# Reading a Nanobody Interface on an SprT-like Domain Protein

The target is an SprT-like domain-containing protein from Pseudomonadota, and the binder is a nanobody; both are numbered sequentially along the chain.

Target sequence: MAKARKKLDRLRQLHAWMQSRYATPHPTTLRFVRQCADAHGYVEMYRRKLRITLVQTAPSYHLVMILIHEYAHCMAWGHHKVPKPDHGAEWSLAMGEIYRELYEGDGWRQSCEVKW

Starting binder sequence: QVKLQESGGGLVQPGESLTLSCAVSVRDLLVLVMGWYRQAPGKQREMVASILPGGIAKYLDSVKGRFTVSRDNTKNTVKLQMNSLKPEDTAIYYCNAKILEDKKLQNYWGQGTQVTVSS

Modelled complex:
Amino acid sequence: MAKARKKLDRLRQLHAWMQSRYATPHPTTLRFVRQCADAHGYVEMYRRKLRITLVQTAPSYHLVMILIHEYAHCMAWGHHKVPKPDHGAEWSLAMGEIYRELYEGDGWRQSCEVKW
Amino acid sequence: QVKLQESGGGLVQPGESLTLSCAVSVRDLLVLVMGWYRQAPGKQREMVASILPGGIAKYLDSVKGRFTVSRDNTKNTVKLQMNSLKPEDTAIYYCNAKILEDKKLQNYWGQGTQVTVSS
Repeated sequence: MAKARKKLDRLRQLHAWMQSRYATPHPTTLRFVRQCADAHGYVEMYRRKLRITLVQTAPSYHLVMILIHEYAHCMAWGHHKVPKPDHGAEWSLAMGEIYRELYEGDGWRQSCEVKW
Repeated sequence: QVKLQESGGGLVQPGESLTLSCAVSVRDLLVLVMGWYRQAPGKQREMVASILPGGIAKYLDSVKGRFTVSRDNTKNTVKLQMNSLKPEDTAIYYCNAKILEDKKLQNYWGQGTQVTVSS
């Protein structure tokens, strides 16, 4: 069964969707590792790109939320302490932008033919 | 194919409770957001409760403290516990799922279940 591969593919699609919707000051990349000592995910500058690292053994729903969290750091990059991102105003605005679309984004299609 | 199946609506008296449930049938797709909307006659559809995979929920102000949304990420089910129901909660309640498909976040809707709170 390729359940682990399907999990990672869904996270790659989520990353791609966020890339299409939310600009970042540097290109972002996504990688997976089996273990990390202190966290299930983080972001760092690597070769002029923002590399998001996720610990692939964590539960899928947890990784989804971490990816959103770390992508918000990518959106706010340069407005937080070095070397680690912080949860300042710019990160909070980035998270708010993502959450607004998730909670309230109709997607598009309260279209005329679905309005009853 | 994505299917949403709602259950649990009905007729109740003010102050009573109902639990709505919705199962989202989907293969190999990420169900990112699940939630409940409602539409009363002559009004626009409004978000009642919405919940992310990690359990962080947002509520319509008028239902906070009375309604609780929860989800089961394994079964892709979402439930709405509606306590202290009021006549103004009368509406058709729709299950909503936002599913990531081909790098797009797509909205899917159930057929709706009637909740009537008679005074």

The structures are computed, and so is every effect described here: each comes from a prediction model's view of the interface, and none has been tested by experiment.

## Trial 1: S50G/L52I

Is the S50G/L52I mutant, with both mutations in CDR2, worth synthesizing if the goal is tighter binding?

Result: No, it is predicted to bind worse than the current lead, which is the starting design and stays in place. In the lead, the binder's S50 packs against the target's Y103, while L52 reaches M65, Y99, L102 and Y103. G50 has almost no contact with Y103, and I52 keeps only Y99 and Y103. The likely reason is lost side-chain contact, though the pair cannot say which mutation matters more.

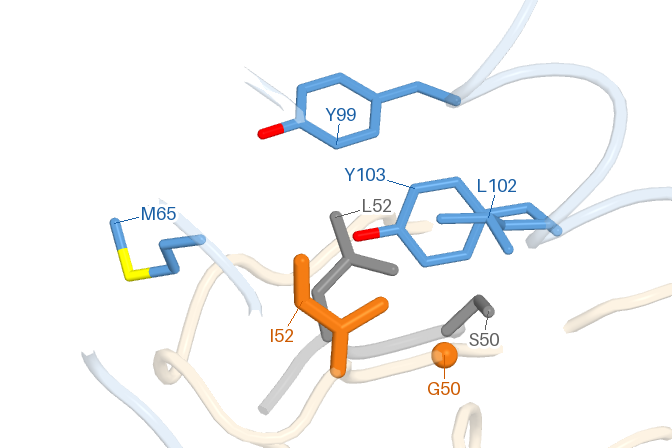
Close-up of S50G and L52I near the target's M65, Y99, L102 and Y103, with the old side chains gray, the new ones orange and the target's residues blue. These views use one predicted model apiece and draw its polar contacts as dashes; a bond that most other predictions lack is treated as absent in the text.

## Trial 2: L29G/A57P

Could L29G in CDR1, joined by A57P in CDR2, cost the binder some of its grip on the target?

Result: No, the grip is predicted to tighten, and this mutant becomes the current lead. Neither position does much at the interface: residue 29 only grazes the target's R10 and residue 57 only grazes Y103, before and after. The binder's D28 even loses its packing on K6. The contacts therefore don't explain the gain; an effect on the shape of the binder's own loops is possible, since glycine loosens a backbone and proline stiffens it.

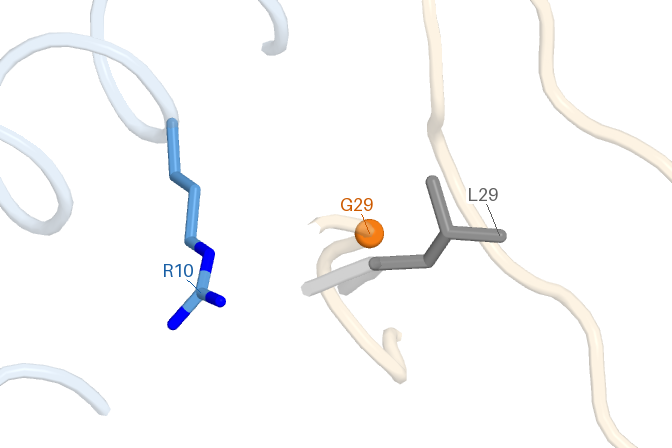
Close-up of L29G near the target's R10.

## Trial 3: D28E/L52E

Does predicted binding survive D28E in CDR1 and L52E in CDR2 intact?

Result: No, it weakens by a large margin, and the current lead stays. In the lead, D28 forms a salt bridge with the target's K6 and a backbone hydrogen bond to R10, while L52 packs among M65, Y99, L102 and Y103. The model can't place this mutant reliably, so its new contacts can't be read. D28E keeps the negative charge, so the likelier problem is L52E, which brings a charge to a largely greasy site, but the pair doesn't prove it.

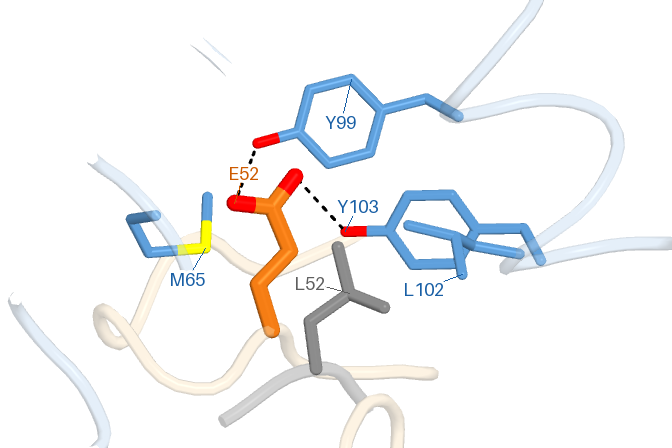
Close-up of L52E near the target's M65, Y99, L102 and Y103.

## Trial 4: L52E/L100F

Would L52E in CDR2 together with L100F in CDR3 be a gain or a loss for predicted binding to the target?

Result: A loss, and a large one; the current lead stays. E52 hydrogen-bonds to the target's Y99 and Y103 and still packs on Y99, but gives up M65 and L102. F100 keeps the packing of L100 on Q13, L14 and W17. The whole pose shifts, and elsewhere the binder's I56 loses its backbone hydrogen bond to Y103. A plausible reading is that two hydrogen bonds don't repay the cost of placing a charged side chain where a greasy one sat.

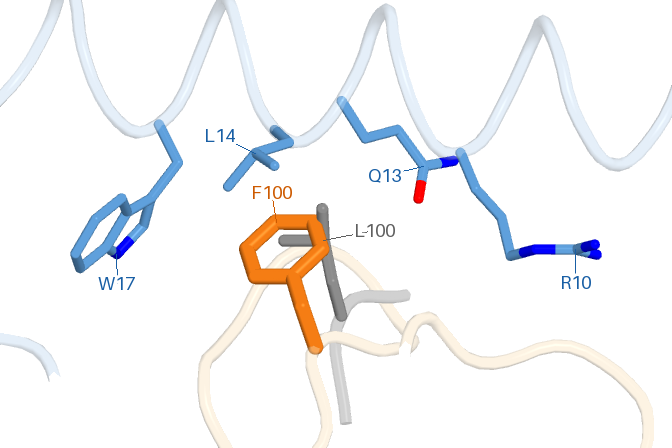
Close-up of L100F near the target's R10, Q13, L14 and W17.

## Trial 5: S50D/K103R

Is the S50D/K103R mutant, changed in CDR2 and CDR3, worth synthesizing if the goal is tighter binding?

Result: No, it is predicted to bind far worse, so the current lead stays. At the mutated positions little seems wrong: D50 still packs on the target's Y103, and R103 keeps the packing on A16 while adding a backbone hydrogen bond to Q13. The losses lie elsewhere, where the binder's D28 drops its backbone hydrogen bond to R10 and K98 no longer packs on L102. These contacts don't fully explain so large a drop.

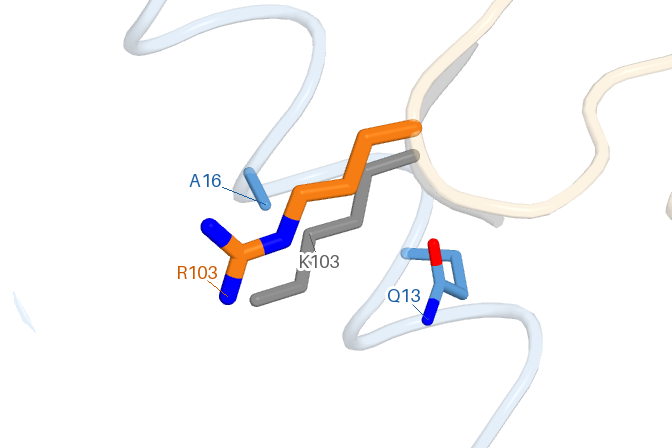
Close-up of K103R near the target's Q13 and A16.

## Trial 6: I56M/E101L

Could I56M in CDR2 and E101L in CDR3 cost the binder some of its predicted grip?

Result: No, the grip stays about as before, and the current lead is kept. M56 retains the backbone hydrogen bond to the target's Y103 and adds packing on Y99. The binder's E101 only grazed Q13, and L101 has no lasting contact at all. Against that small gain, D28 loses its backbone hydrogen bond to R10 and K103 its packing on A16, so gains and losses may simply offset each other.

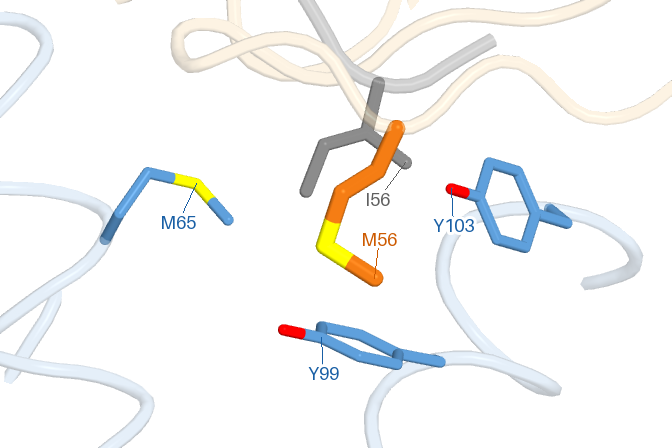
Close-up of I56M near the target's M65, Y99 and Y103.

## Trial 7: V33A/K98I

Does predicted binding survive V33A in CDR1 and K98I in CDR3 intact?

Result: No, it weakens, and the current lead stays. V33 and K98 both pack on the target's L102. The smaller A33 only grazes L102 and Y103, and I98 packs on G105 instead. The binder's L32 also lets go of L102. Contact with L102 is thus thinned at three places, which probably accounts for the drop, although the two mutations can't be separated.

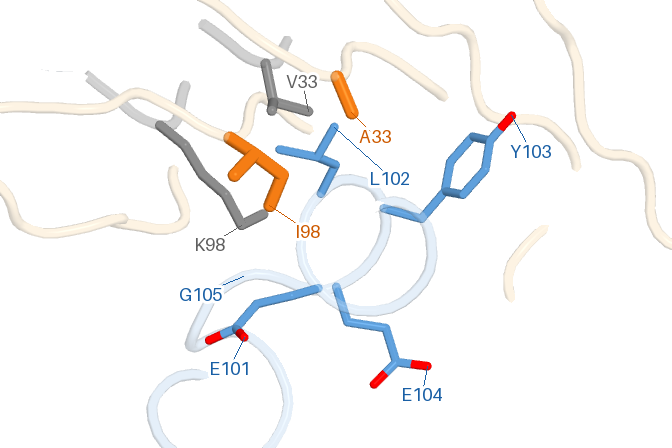
Close-up of V33A and K98I near the target's E101, L102, Y103, E104 and G105.

## Trial 8: D28K/K104T

Would D28K in CDR1, paired with K104T in CDR3, be a gain or a loss for predicted binding to the target?

Result: A loss, so the current lead stays. D28 holds the target's K6 by a salt bridge and R10 by a backbone hydrogen bond; K28 has no lasting contact with the target. K104 merely grazed W17, and T104 doesn't hold on to it either. The natural inference is charge: a lysine facing the target's K6 and R10 meets like with like.

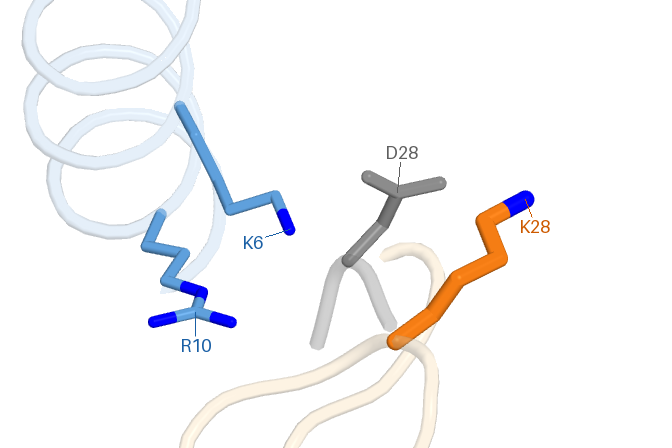
Close-up of D28K near the target's K6 and R10.

## Trial 9: R27W/L32Y

Is the R27W/L32Y mutant, with both mutations in CDR1, worth synthesizing if the goal is tighter binding?

Result: No, it is predicted to bind far worse, and the current lead stays. R27 lies at the edge, grazing the target's K6 and R10, whereas L32 packs on L102. No trustworthy arrangement of this mutant emerges from the model, so the contacts of W27 and Y32 are unknown. Both new side chains are large and aromatic, and they may be too bulky for their places, but which one does the harm is open.

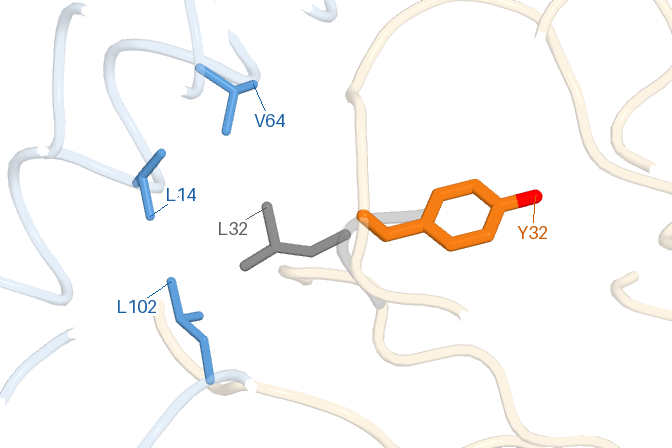
Close-up of L32Y near the target's L14, V64 and L102.

## Trial 10: V33P/I51L

Could V33P in CDR1 and I51L in CDR2 cost the binder some of its predicted grip?

Result: Yes, the grip loosens greatly, and the current lead stays. P33 still packs on the target's L102, and residue 51 grazes Y103 just as before. The one recorded loss is nearby, where the binder's L32 no longer packs on L102. Proline restricts the backbone, so V33P may disturb the CDR1 loop, though the contacts alone don't show why the drop is so large.

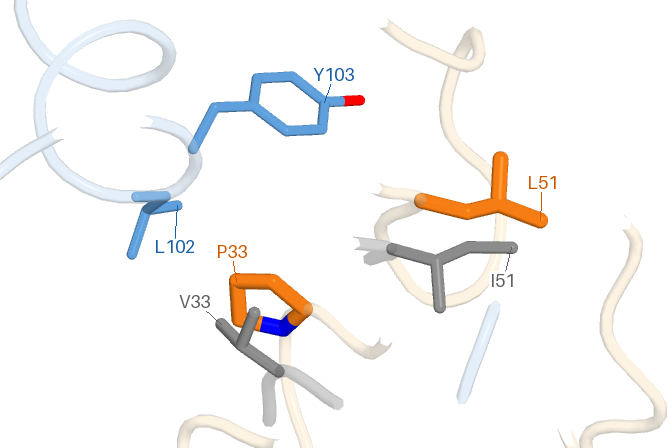
Close-up of V33P and I51L near the target's L102 and Y103.

## Trial 11: L32W/K98V

Does predicted binding survive L32W in CDR1 and K98V in CDR3 intact?

Result: No, it weakens by a large margin, and the current lead stays. L32 and K98 both pack on the target's L102 in the lead. With both changed, the predicted complex is too uncertain to read. W32 is much larger than leucine, and crowding is a reasonable suspicion, but K98V may share the blame.

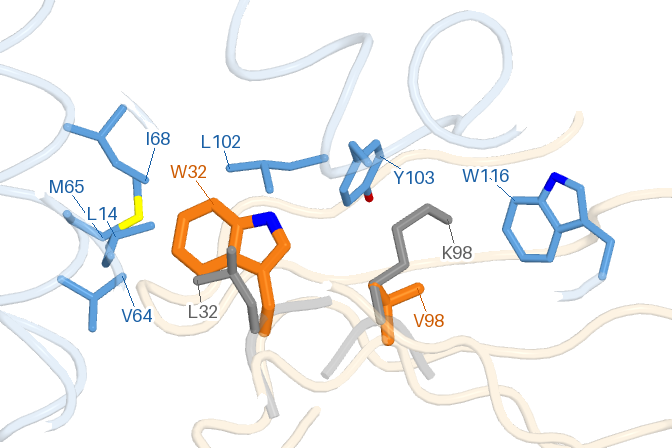
Close-up of L32W and K98V near the target's L14, V64, M65, I68, L102, Y103 and W116.

## Trial 12: L52F/L100I

Would L52F in CDR2 together with L100I in CDR3 be a gain or a loss for predicted binding to the target?

Result: Neither one; the prediction is about level, and the current lead stays. F52 packs on the same target residues as L52 did: M65, Y99, L102 and Y103. I100 likewise keeps Q13, L14 and W17. Both swaps exchange one greasy side chain for another, which probably explains why so little changes. New contacts from the binder's Y37 to G105 and K58 to E104 bring no predicted benefit.

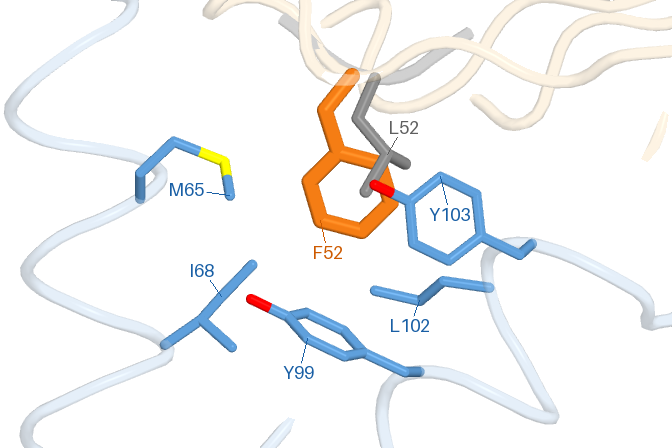
Close-up of L52F near the target's M65, I68, Y99, L102 and Y103.

## Trial 13: V33N/K103S

Is the V33N/K103S mutant, changed in CDR1 and CDR3, worth synthesizing if the goal is tighter binding?

Result: Yes, likely so: it is predicted to bind better and becomes the current lead. N33 keeps the packing on the target's L102 and adds a side-chain hydrogen bond to that residue's backbone. S103 gives up the packing on A16 but makes a backbone hydrogen bond to Q13. Asparagine's polar side chain offers a bond that valine can't, a likely contributor, though K103S came with it. The gain arrives despite the loss of D28's backbone hydrogen bond to R10 and P53's packing on Y61.

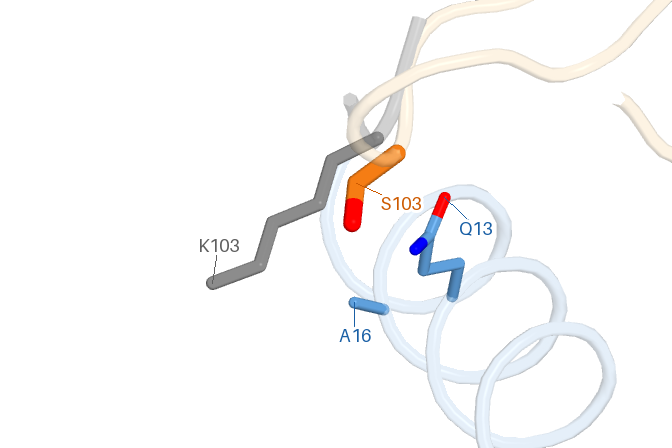
Close-up of K103S near the target's Q13 and A16.

## Trial 14: R27K/L100I

Could R27K in CDR1 and L100I in CDR3 cost the binder some of its predicted grip?

Result: No, the grip tightens, and this mutant becomes the current lead. At the mutated positions the contacts are unchanged: residue 27 keeps its backbone hydrogen bond to the target's R10, and residue 100 its packing on Q13, L14 and W17. The additions are elsewhere, with the binder's L32 now packing on L14, P53 on Y61 and L105 on E101. These may carry the gain, but how the two mutations bring them about isn't clear.

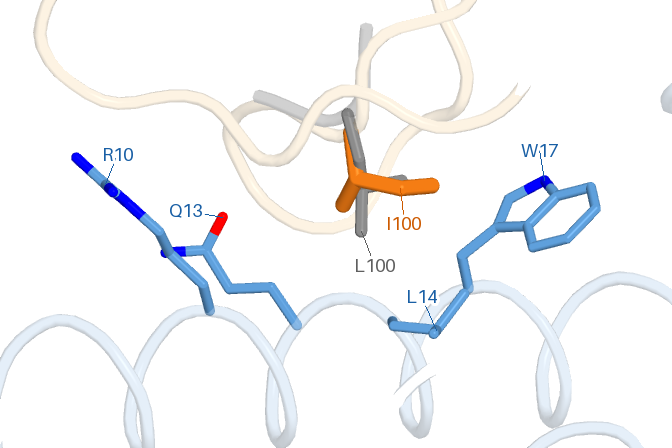
Close-up of L100I near the target's R10, Q13, L14 and W17.

## Trial 15: D28F/S103L

Does predicted binding survive D28F in CDR1 and S103L in CDR3 intact?

Result: No, it weakens by a large margin, and the current lead stays. The lead has D28 in a salt bridge with the target's K6 and S103 in a backbone hydrogen bond to Q13. The mutant's pose can't be trusted, so its contacts remain unknown. Phenylalanine has no charge to pair with K6, a likely part of the loss, while the share due to S103L can't be told.

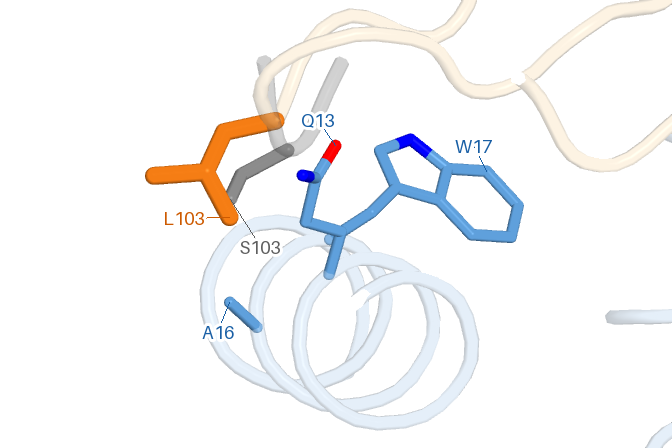
Close-up of S103L, laid onto the earlier design's pose, near the target's Q13, A16 and W17.

## Trial 16: L30V/K98S

Would L30V in CDR1, paired with K98S in CDR3, be a gain or a loss for predicted binding to the target?

Result: A loss, and a large one; the current lead stays. V30 keeps the target's R10 and V64 but drops L14. K98 packs on L102 and G105 and its side chain hydrogen-bonds to both of their backbones; S98 has no lasting contact. Serine is probably too short to replace lysine here, and valine is shorter than leucine too, so both may contribute.

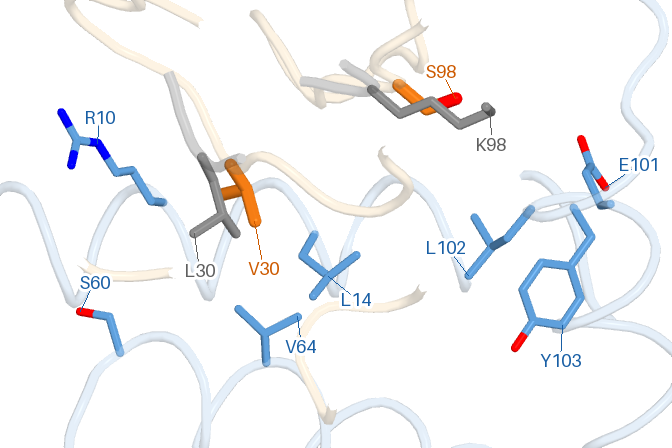
Close-up of L30V and K98S near the target's R10, L14, S60, V64, E101, L102 and Y103.

## Trial 17: G29S/S103F

Is the G29S/S103F mutant, changed in CDR1 and CDR3, worth synthesizing if the goal is tighter binding?

Result: No, it is predicted to bind far worse, and the current lead stays. G29 only grazes the target's R10, while S103 makes a backbone hydrogen bond to Q13. The model gives no dependable pose for the mutant. Phenylalanine is far bulkier than serine and may not fit beside Q13, but G29S can't be cleared.

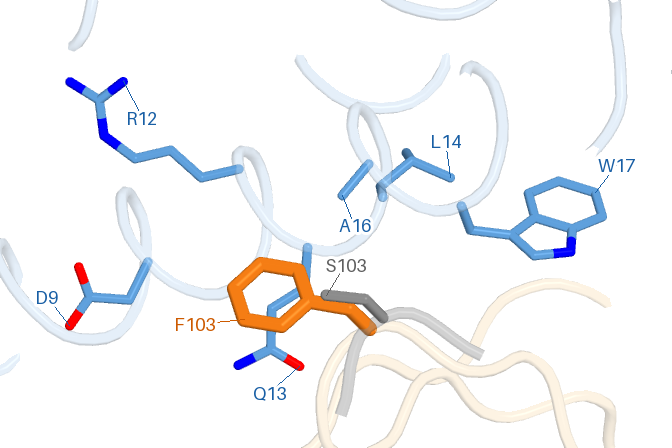
Close-up of S103F, laid onto the earlier design's pose, near the target's D9, R12, Q13, L14, A16 and W17.

## The overall best

The overall best is the R27K/L100I mutant of Trial 14, which also carries L29G/A57P and V33N/K103S. It is predicted to bind far better than the starting design.

Final binder sequence: QVKLQESGGGLVQPGESLTLSCAVSVKDGLVLNMGWYRQAPGKQREMVASILPGGIPKYLDSVKGRFTVSRDNTKNTVKLQMNSLKPEDTAIYYCNAKIIEDSKLQNYWGQGTQVTVSS

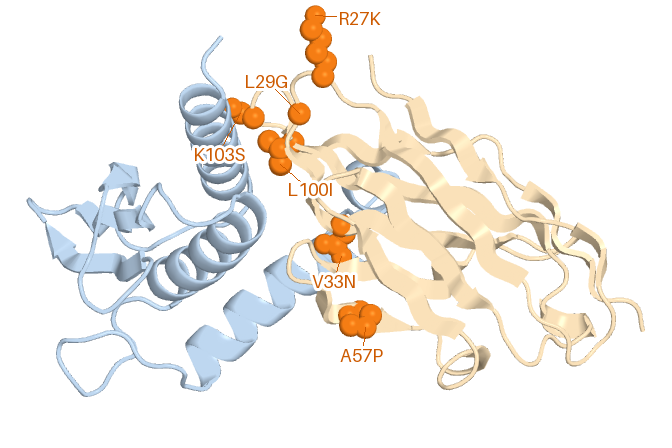
The whole final complex, with the target pale blue, the binder pale orange and the side chains that differ from the start shown as orange spheres.

## What this target wants from a binder

The predictions favor a greasy center. Position 52 does best with leucine or phenylalanine against the target's M65, Y99, L102 and Y103; both mutants with glutamate there fall far behind. Position 100 suits leucine or isoleucine against Q13, L14 and W17. Leucine is the safe choice at 30 and 32, since the mutants with valine at 30 or a large aromatic at 32 do much worse, always with a second mutation present.

Around that center, polar groups matter. Aspartate at 28 pairs with K6, and every mutant replacing it loses ground. Lysine at 98 reaches L102 and G105, and isoleucine, valine and serine all appear in weaker mutants. Asparagine at 33 looks better than valine, while alanine and proline there accompany losses. Serine at 50 touches Y103, and neither glycine nor aspartate arrives with a gain.

At 103, serine appears in the best design, whereas arginine, leucine and phenylalanine all come with large losses. Things to avoid, then, are a charge at 52, a lost acid at 28 and bulk at 32 or 103. Because every trial changes two residues at once, these are leanings from predictions, not settled rules for single positions.